The target is a DUF2487 family protein from Jeotgalicoccus, and the sequence used here may be just one domain of it. The binding site combines an acidic helix, a lysine- and arginine-bearing loop, and a C-terminal helix where hydrophobic side chains sit beside lysines.

Target sequence: MLYNNRDLRVLKEEIEFVDTAIVPVMNIDFDGNMLHHANNLELIQHVTVQLEKQLKGRLLITPALTIVGGNTDSLITYKDQLFEYGFKKVISLSFDAAESEGVNNIKINSIPISDMDNNMKISIINDEVKSVIKQIINVWNQ

The starting design is a 77-residue helical minibinder: NARVRRFAESFHSLAPLFLNLRDDSIRNGGEDAESIKKFFRGDFRKRAKAVREESDGPEARALVAEILAALDLIDAW

Backbone model:
Amino acid sequence: MLYNNRDLRVLKEEIEFVDTAIVPVMNIDFDGNMLHHANNLELIQHVTVQLEKQLKGRLLITPALTIVGGNTDSLITYKDQLFEYGFKKVISLSFDAAESEGVNNIKINSIPISDMDNNMKISIINDEVKSVIKQIINVWNQ
Amino acid sequence: NARVRRFAESFHSLAPLFLNLRDDSIRNGGEDAESIKKFFRGDFRKRAKAVREESDGPEARALVAEILAALDLIDAW
Repeated sequence: MLYNNRDLRVLKEEIEFVDTAIVPVMNIDFDGNMLHHANNLELIQHVTVQLEKQLKGRLLITPALTIVGGNTDSLITYKDQLFEYGFKKVISLSFDAAESEGVNNIKINSIPISDMDNNMKISIINDEVKSVIKQIINVWNQ
Repeated sequence: NARVRRFAESFHSLAPLFLNLRDDSIRNGGEDAESIKKFFRGDFRKRAKAVREESDGPEARALVAEILAALDLIDAW
């Protein structure tokens, strides 16, 4: 499921099947690294779309959590509210470690994709998606 | 039984994807293959058994039995 009106209207009825929330996490600072952060945002958007498409019926992709200045307090709030809603697993998906108690963190490799041709970009995204799916399986095995 | 049908759709979506990932990981070492087998043996089989307990009617029972038999074949790999 994606975070839109169509999917969310049925989430309560499907929570027994859609039991895993994926929280995309972006560490951003408005400094000399903005092009790097924009590349990472493009990459994680592609990865999360493919994750939902391939694991359809079990995942909710939440809105991305933006962390400015290293403040992780909002991740705790996301976790608490997602578990209270009925999700059984909450996974943060990030380029940096974004650890919180009770949240499994999966790290994506920061790969410069913005200037790649489409075939190379697709290949890189597919490799990252495969890696993330394997880690999601490990979370489900816990 | 709507719950059995949703579970069967989930299995038909996930099983080919995970089998392909297992075959790829065998070429690169056995660790991912064992993790994927553990998933089918553990989490997914547990969900199948829970759905079986709630199944009603011969069609629902037959569908869950087919899935459990497929899981036994996967476990034998």

All structures and binding effects described here are computed, and would need experiments to confirm them.

At the start, the binder's first helix pairs Arg3 and Arg6 with target Glu16 and Glu14, and lays Leu14, Leu17, Phe18 and Leu21 across the surface around target Leu55 and Ile133. Its second helix sets Phe39 against target Ile137 and Trp140, while Asp43 and Arg47 form salt bridges with target Arg58 and Asp19. Each variant is built on the best design so far, called the reference, and compared with it.

With Phe18Ala/Lys38Ser in place, predicted binding stays about level. In helix 1, Ala18 gives up the ring's packing against target Leu55, Ile137 and Trp140, and in helix 2, Ser38 only grazes target Asn141, where the lysine rested. Binder Leu17 picks up target Ile133, which may offset the loss. The starting design remains the reference.

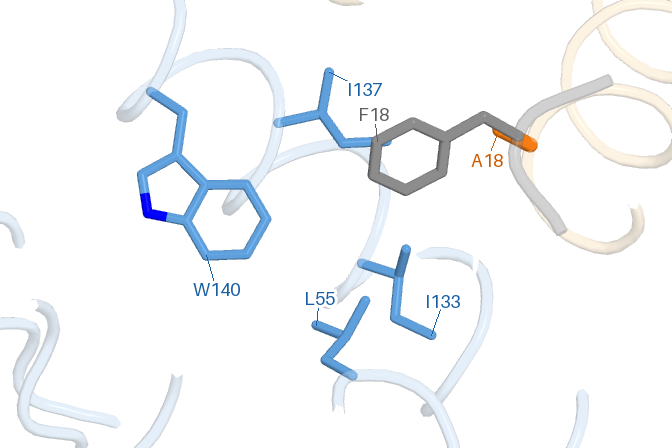
Phe18Ala, with the old side chain in gray, the new one in orange, and target Leu55, Ile133, Ile137 and Trp140 in blue. The close-ups each come from a single predicted structure, whose polar contacts are dashed; only those that persist from model to model count as bonds in the text.

In the modelled complex, the Phe7Leu/Ser13Ala variant binds more favorably than the reference. Both helix 1 positions are peripheral before and after, with residue 7 skimming target Phe17 and residue 13 skimming target Gln54 and Lys56. Binder Arg47 gains packing against Phe17, and leucine and alanine may steady the helix, though neither substitution can be credited alone. Both are carried forward.

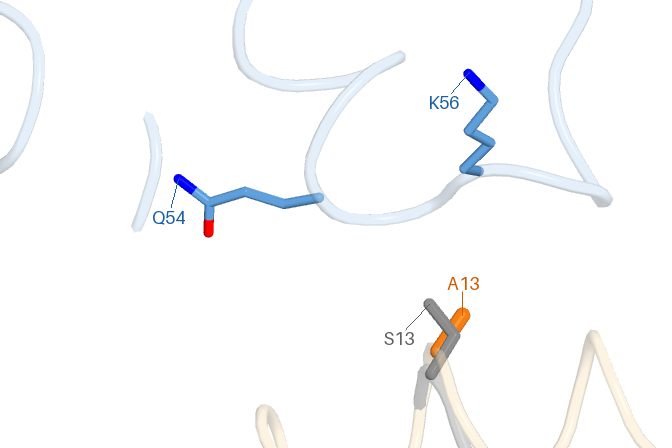
Ser13Ala beside target Gln54 and Lys56.

Consider Asn20Asp, which lowers predicted affinity relative to the reference. This helix 1 asparagine has no stable partner, and the aspartate hardly reaches target Lys130. The binder shifts, and its Asp24 loses a salt bridge to that lysine, so the added charge seems to disturb an existing pairing without supplying its own.

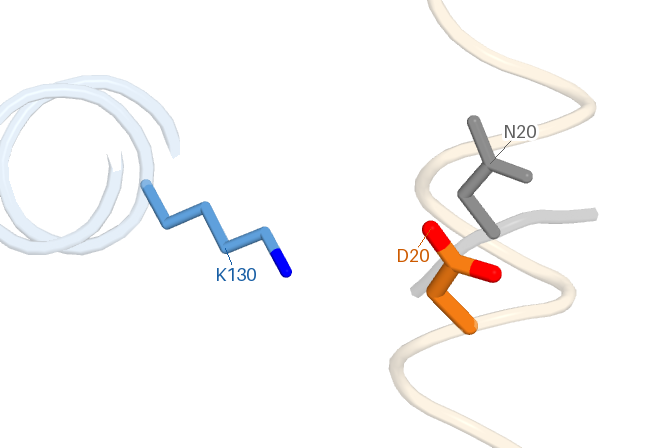
Asn20Asp near target Lys130.

The binder bearing Leu17Gln/Phe39Tyr is predicted to engage the target less tightly than the reference does. Leu17 sits against target Ile133, a greasy surface that polar glutamine only brushes. Tyr39 leans on target Arg58, giving up the phenylalanine's contact with Trp140 and backbone hydrogen bond to Asn141. Either change could be responsible.

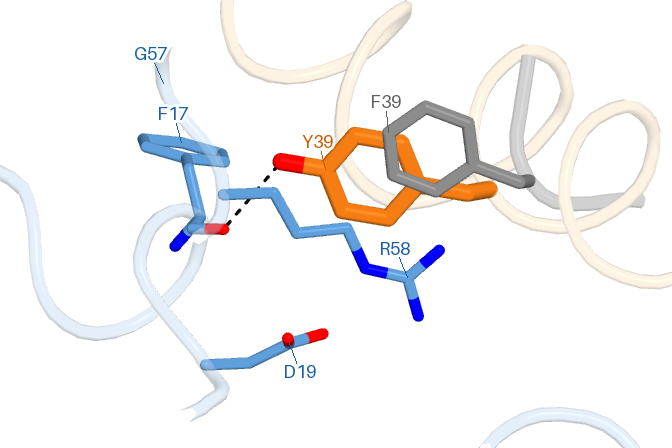
Phe39Tyr with target Phe17, Asp19, Gly57 and Arg58, the old binder overlaid on the new pose.

With Ala69Arg in place, computed binding falls. Neither side chain at this helix 3 position holds a target contact, so there is no direct explanation. Elsewhere, binder Arg3 trades target Glu16 for Glu14, and Arg47 loses a hydrogen bond to the Glu16 backbone.

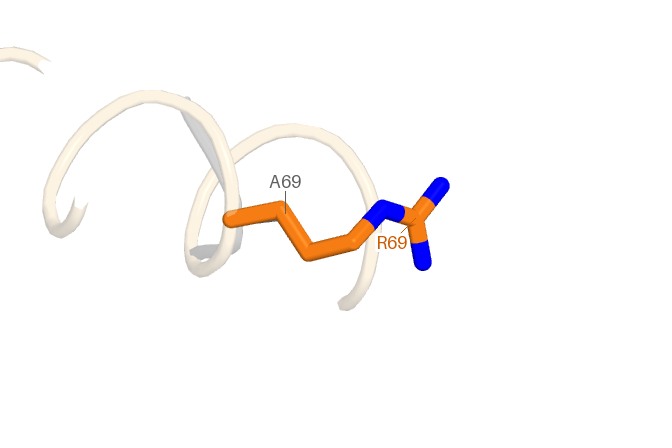
Ala69Arg, the old binder overlaid on the new pose, with no target residue near enough to draw.

Modelled with the target, the Asp32Leu variant binds less favorably than the reference. In helix 2, Asp32 forms a salt bridge with target Lys134, whereas leucine nestles against Lys130, Ile133 and Lys134. The bridge from binder Asp24 to Lys130 also disappears. Extra nonpolar contact apparently fails to repay the lost charge pairing.

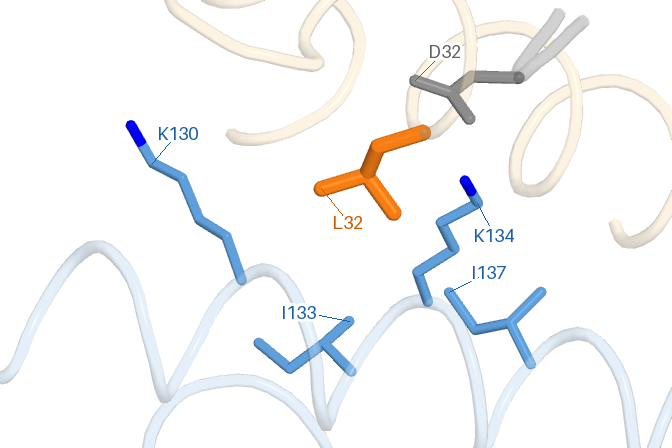
Asp32Leu among target Lys130, Ile133, Lys134 and Ile137.

Consider Arg6Ser/Asp43Phe. Predicted affinity drops far below that of the reference, and the binder can no longer be placed reliably. In the reference, Arg6 pairs with target Glu14 and lies against Phe17, while Asp43 pairs with target Arg58. Neither replacement is charged, so each helix presumably loses an anchor.

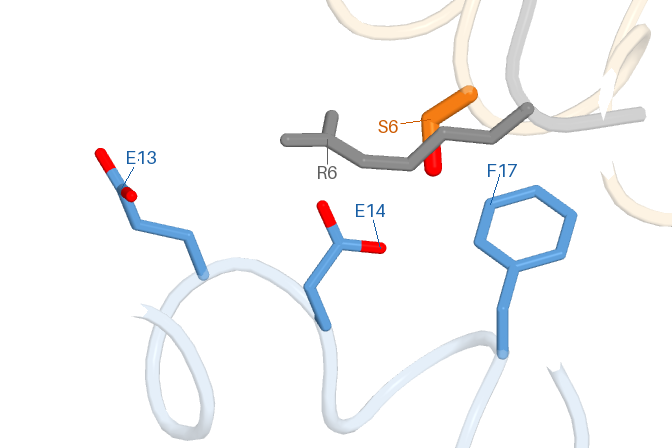
Arg6Ser, overlaid on the earlier design's pose, with target Glu13, Glu14 and Phe17.

The binder bearing Asp32Arg/Phe39Val is expected to engage the target far less tightly than the reference does. Its binding geometry is uncertain, but the old contacts suggest two problems. Arginine would bring a positive charge up to target Lys134, and valine, short and poorly suited to helices, may not reach target Trp140.

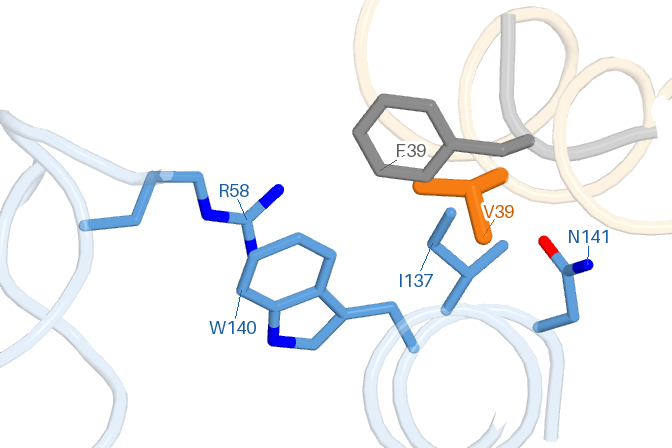
Phe39Val, overlaid on the earlier design's pose, with target Arg58, Ile137, Trp140 and Asn141.

With Arg47Glu in place, predicted binding falls steeply. Although close to the target's positive Arg58, this helix 2 arginine bridges to target Asp19, hydrogen-bonds to the Glu16 backbone and rests on Phe17. The variant has no dependable bound structure, but glutamate cannot donate that hydrogen bond and would probably repel Asp19.

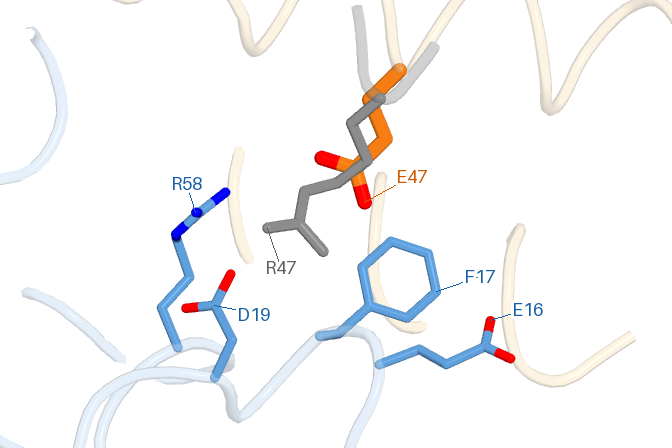
Arg47Glu with target Glu16, Phe17, Asp19 and Arg58.

In the computed complex, the Lys38Thr/Arg47Glu variant binds far less favorably than the reference. It replaces the lysine lying against target Asn141 and again reverses the charge facing target Asp19, leaving the placement unresolved. Arg47Glu alone produces a large drop, so little can be said about threonine except that it offers no rescue.

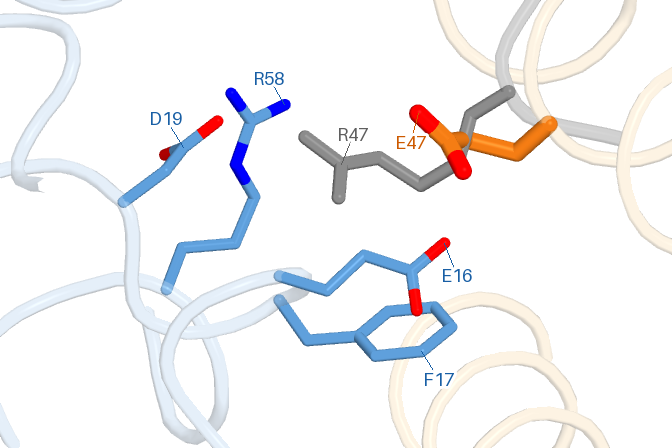
Arg47Glu, overlaid on the earlier design's pose, with target Glu16, Phe17, Asp19 and Arg58.

Consider Arg3Met. Relative to the reference, predicted affinity is lowered. Near the start of helix 1, a salt bridge to target Glu16 gives way to methionine packing against Phe17. This acidic stretch of the target appears to reward a positive charge more than a hydrophobic contact.

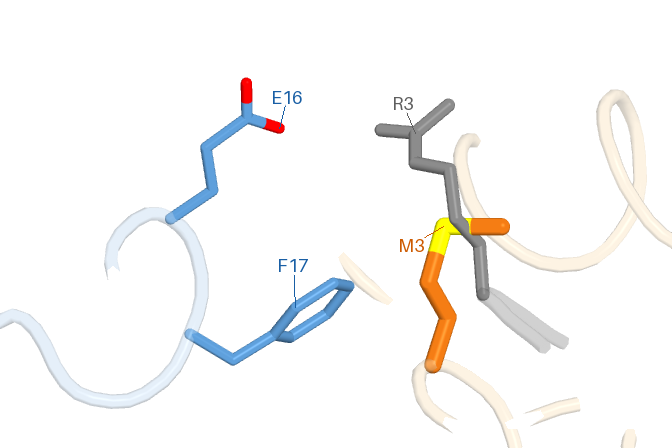
Arg3Met beside target Glu16 and Phe17.

The binder bearing Leu21Tyr/Arg47Pro is predicted to hold the target less tightly than the reference does. In helix 1, Tyr21 extends the leucine's contact with target Lys130 to Ile133 and Lys134. Pro47, however, keeps none of the arginine's interactions and may strain helix 2, which could mask any benefit from the tyrosine.

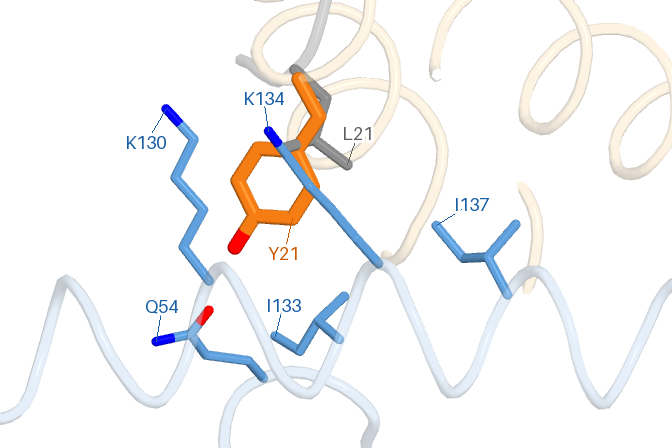
Leu21Tyr with target Gln54, Lys130, Ile133, Lys134 and Ile137.

With Phe39Leu in place, modelled binding falls. Leucine retains both the packing against target Trp140 and the backbone hydrogen bond to Asn141, so its own contacts explain little. Nearby, binder Ser35 loses a hydrogen bond to Asn141, perhaps because helix 2 sits differently.

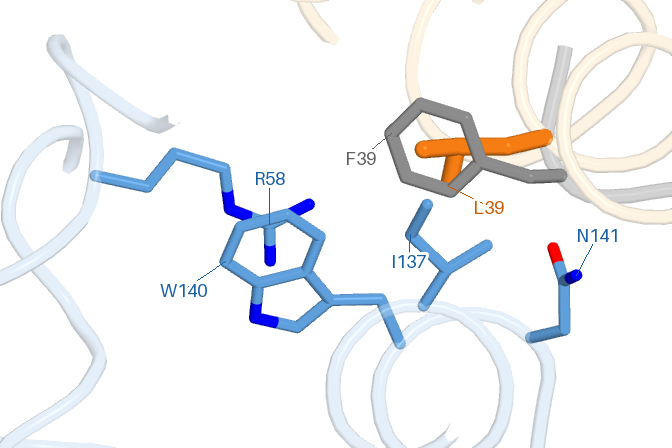
Phe39Leu with target Arg58, Ile137, Trp140 and Asn141.

In the modelled complex, the Phe39Glu variant binds far more favorably than the reference. Glutamate loses the backbone hydrogen bond to target Asn141, but still lies against Trp140 and adds a salt bridge to Arg58. It probably suits this mixed surface because it carries a charged tip on a nonpolar stem. Binder Arg3 also gains bridges to target Glu13 and Glu14, while Arg6 and Asp32 give up some packing. Phe39Glu joins Phe7Leu/Ser13Ala in the reference.

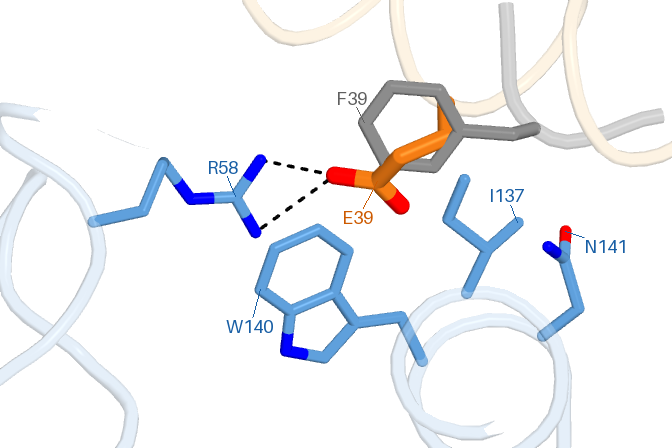
Phe39Glu with target Arg58, Ile137, Trp140 and Asn141.

Consider Glu31Lys/Arg61Gln, which leaves predicted affinity about where it was. Binder position 31 is in a loop and position 61 in helix 3, and neither makes lasting contact with the target before or after. That fits the neutral result, and the substitutions are not kept.

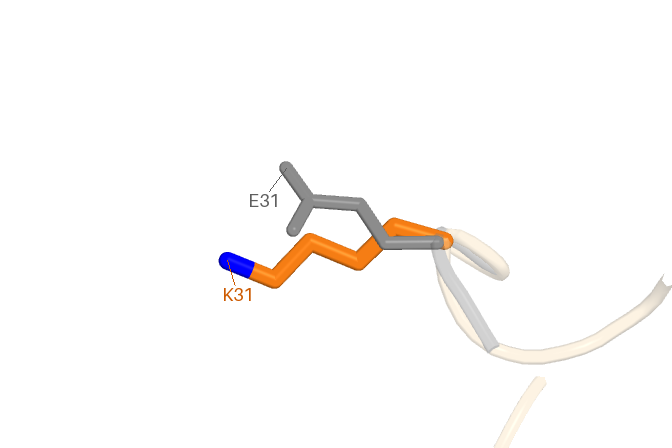
Glu31Lys, with no target residue near enough to draw.

The binder bearing Asn20Asp, now alongside Glu39, is predicted to engage the target about as tightly as the reference does. This time aspartate forms a salt bridge with target Lys130, where asparagine has no partner. The cost of shedding water may cancel that gain, and the reference stays unchanged. The same substitution was unfavorable earlier, so its effect seems to depend on the surrounding design.

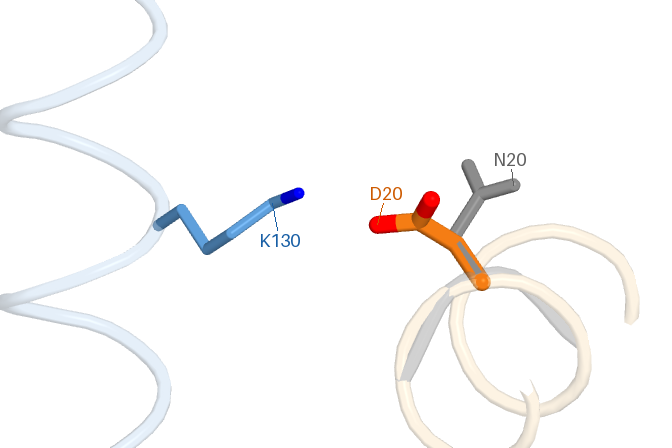
Asn20Asp near target Lys130.

With Arg3Glu/Leu14Met in place, computed binding falls sharply. Arg3 bridges to target Glu13, Glu14 and Glu16, whereas Glu3 finds no partner. Met14 covers target Leu55 and Arg58 just as leucine does. Charge reversal beside the acidic cluster is the likelier cause, although methionine is not tested alone.

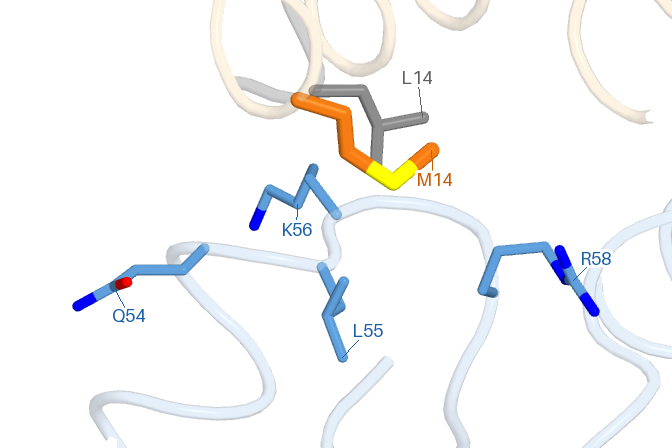
Leu14Met with target Gln54, Leu55, Lys56 and Arg58.

Modelled with the target, the Ala13Trp/Asp32Tyr variant binds far less favorably than the reference, and no trustworthy arrangement emerges. In the reference, Ala13 just grazes target Lys53, Gln54 and Lys56, and Asp32 now only skims target Lys134. Large rings may crowd these edges, and removing an acid near the lysine may add to the cost.

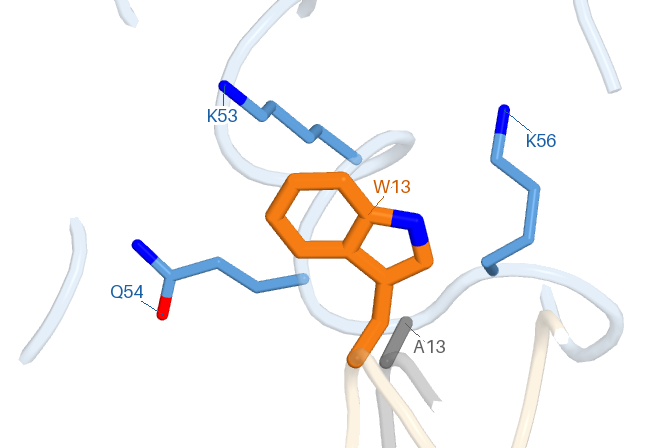
Ala13Trp, overlaid on the earlier design's pose, with target Lys53, Gln54 and Lys56.

Consider Leu17Phe/Glu39Asp. Predicted affinity is greatly lowered, and the new contacts cannot be assigned with confidence. Leu17 fits among target Gln54, Leu55 and Ile133, where phenylalanine may be too bulky. Aspartate, one carbon shorter than Glu39, may fail to span target Trp140 and Arg58. Both changes look conservative, and their effects cannot be separated.

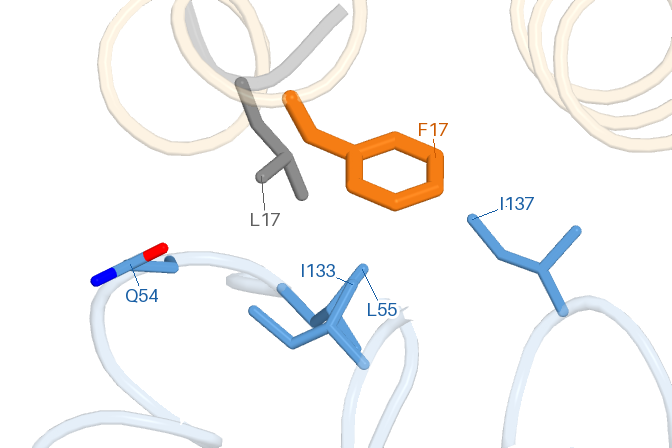
Leu17Phe, overlaid on the earlier design's pose, with target Gln54, Leu55, Ile133 and Ile137.

The best design overall is Phe7Leu/Ser13Ala/Phe39Glu, which has a confidently modelled interface and is predicted to bind far better than the start.

Final sequence: NARVRRLAESFHALAPLFLNLRDDSIRNGGEDAESIKKEFRGDFRKRAKAVREESDGPEARALVAEILAALDLIDAW

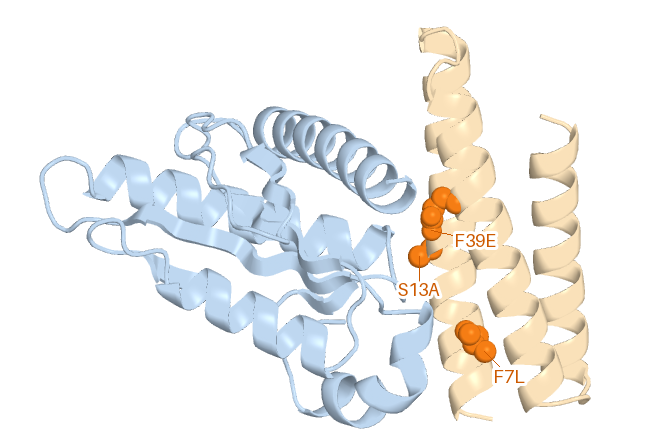
The final complex, with the target in pale blue, the binder in pale orange, and side chains that differ from the start as orange spheres.

Against this target, the predictions favor matched charges around a modest hydrophobic center. Binder Arg3 and Arg6 meet the target's cluster of Glu13, Glu14 and Glu16, while binder Asp24 pairs with target Lys130 and Lys134. The clearest gain comes from glutamate at binder position 39, which touches target Trp140 and joins binder Asp43 in pairing with target Arg58. Arginine is also favored at binder position 47, where it ends up against target Phe17 and hydrogen-bonded to the Gly57 backbone.

Leucines at binder positions 14, 17 and 21 cover the patch around target Leu55 and Ile133, and Leu7 and a small Ala13 are favored as a pair along the edge. The predictions argue against removing or reversing the positive charges at binder positions 3 and 47, and against trading salt bridges for hydrophobic contact at positions 3 and 32. More tentatively, since the evidence comes from paired substitutions, they disfavor bulky rings at positions 13 and 17 and a shorter acid at position 39.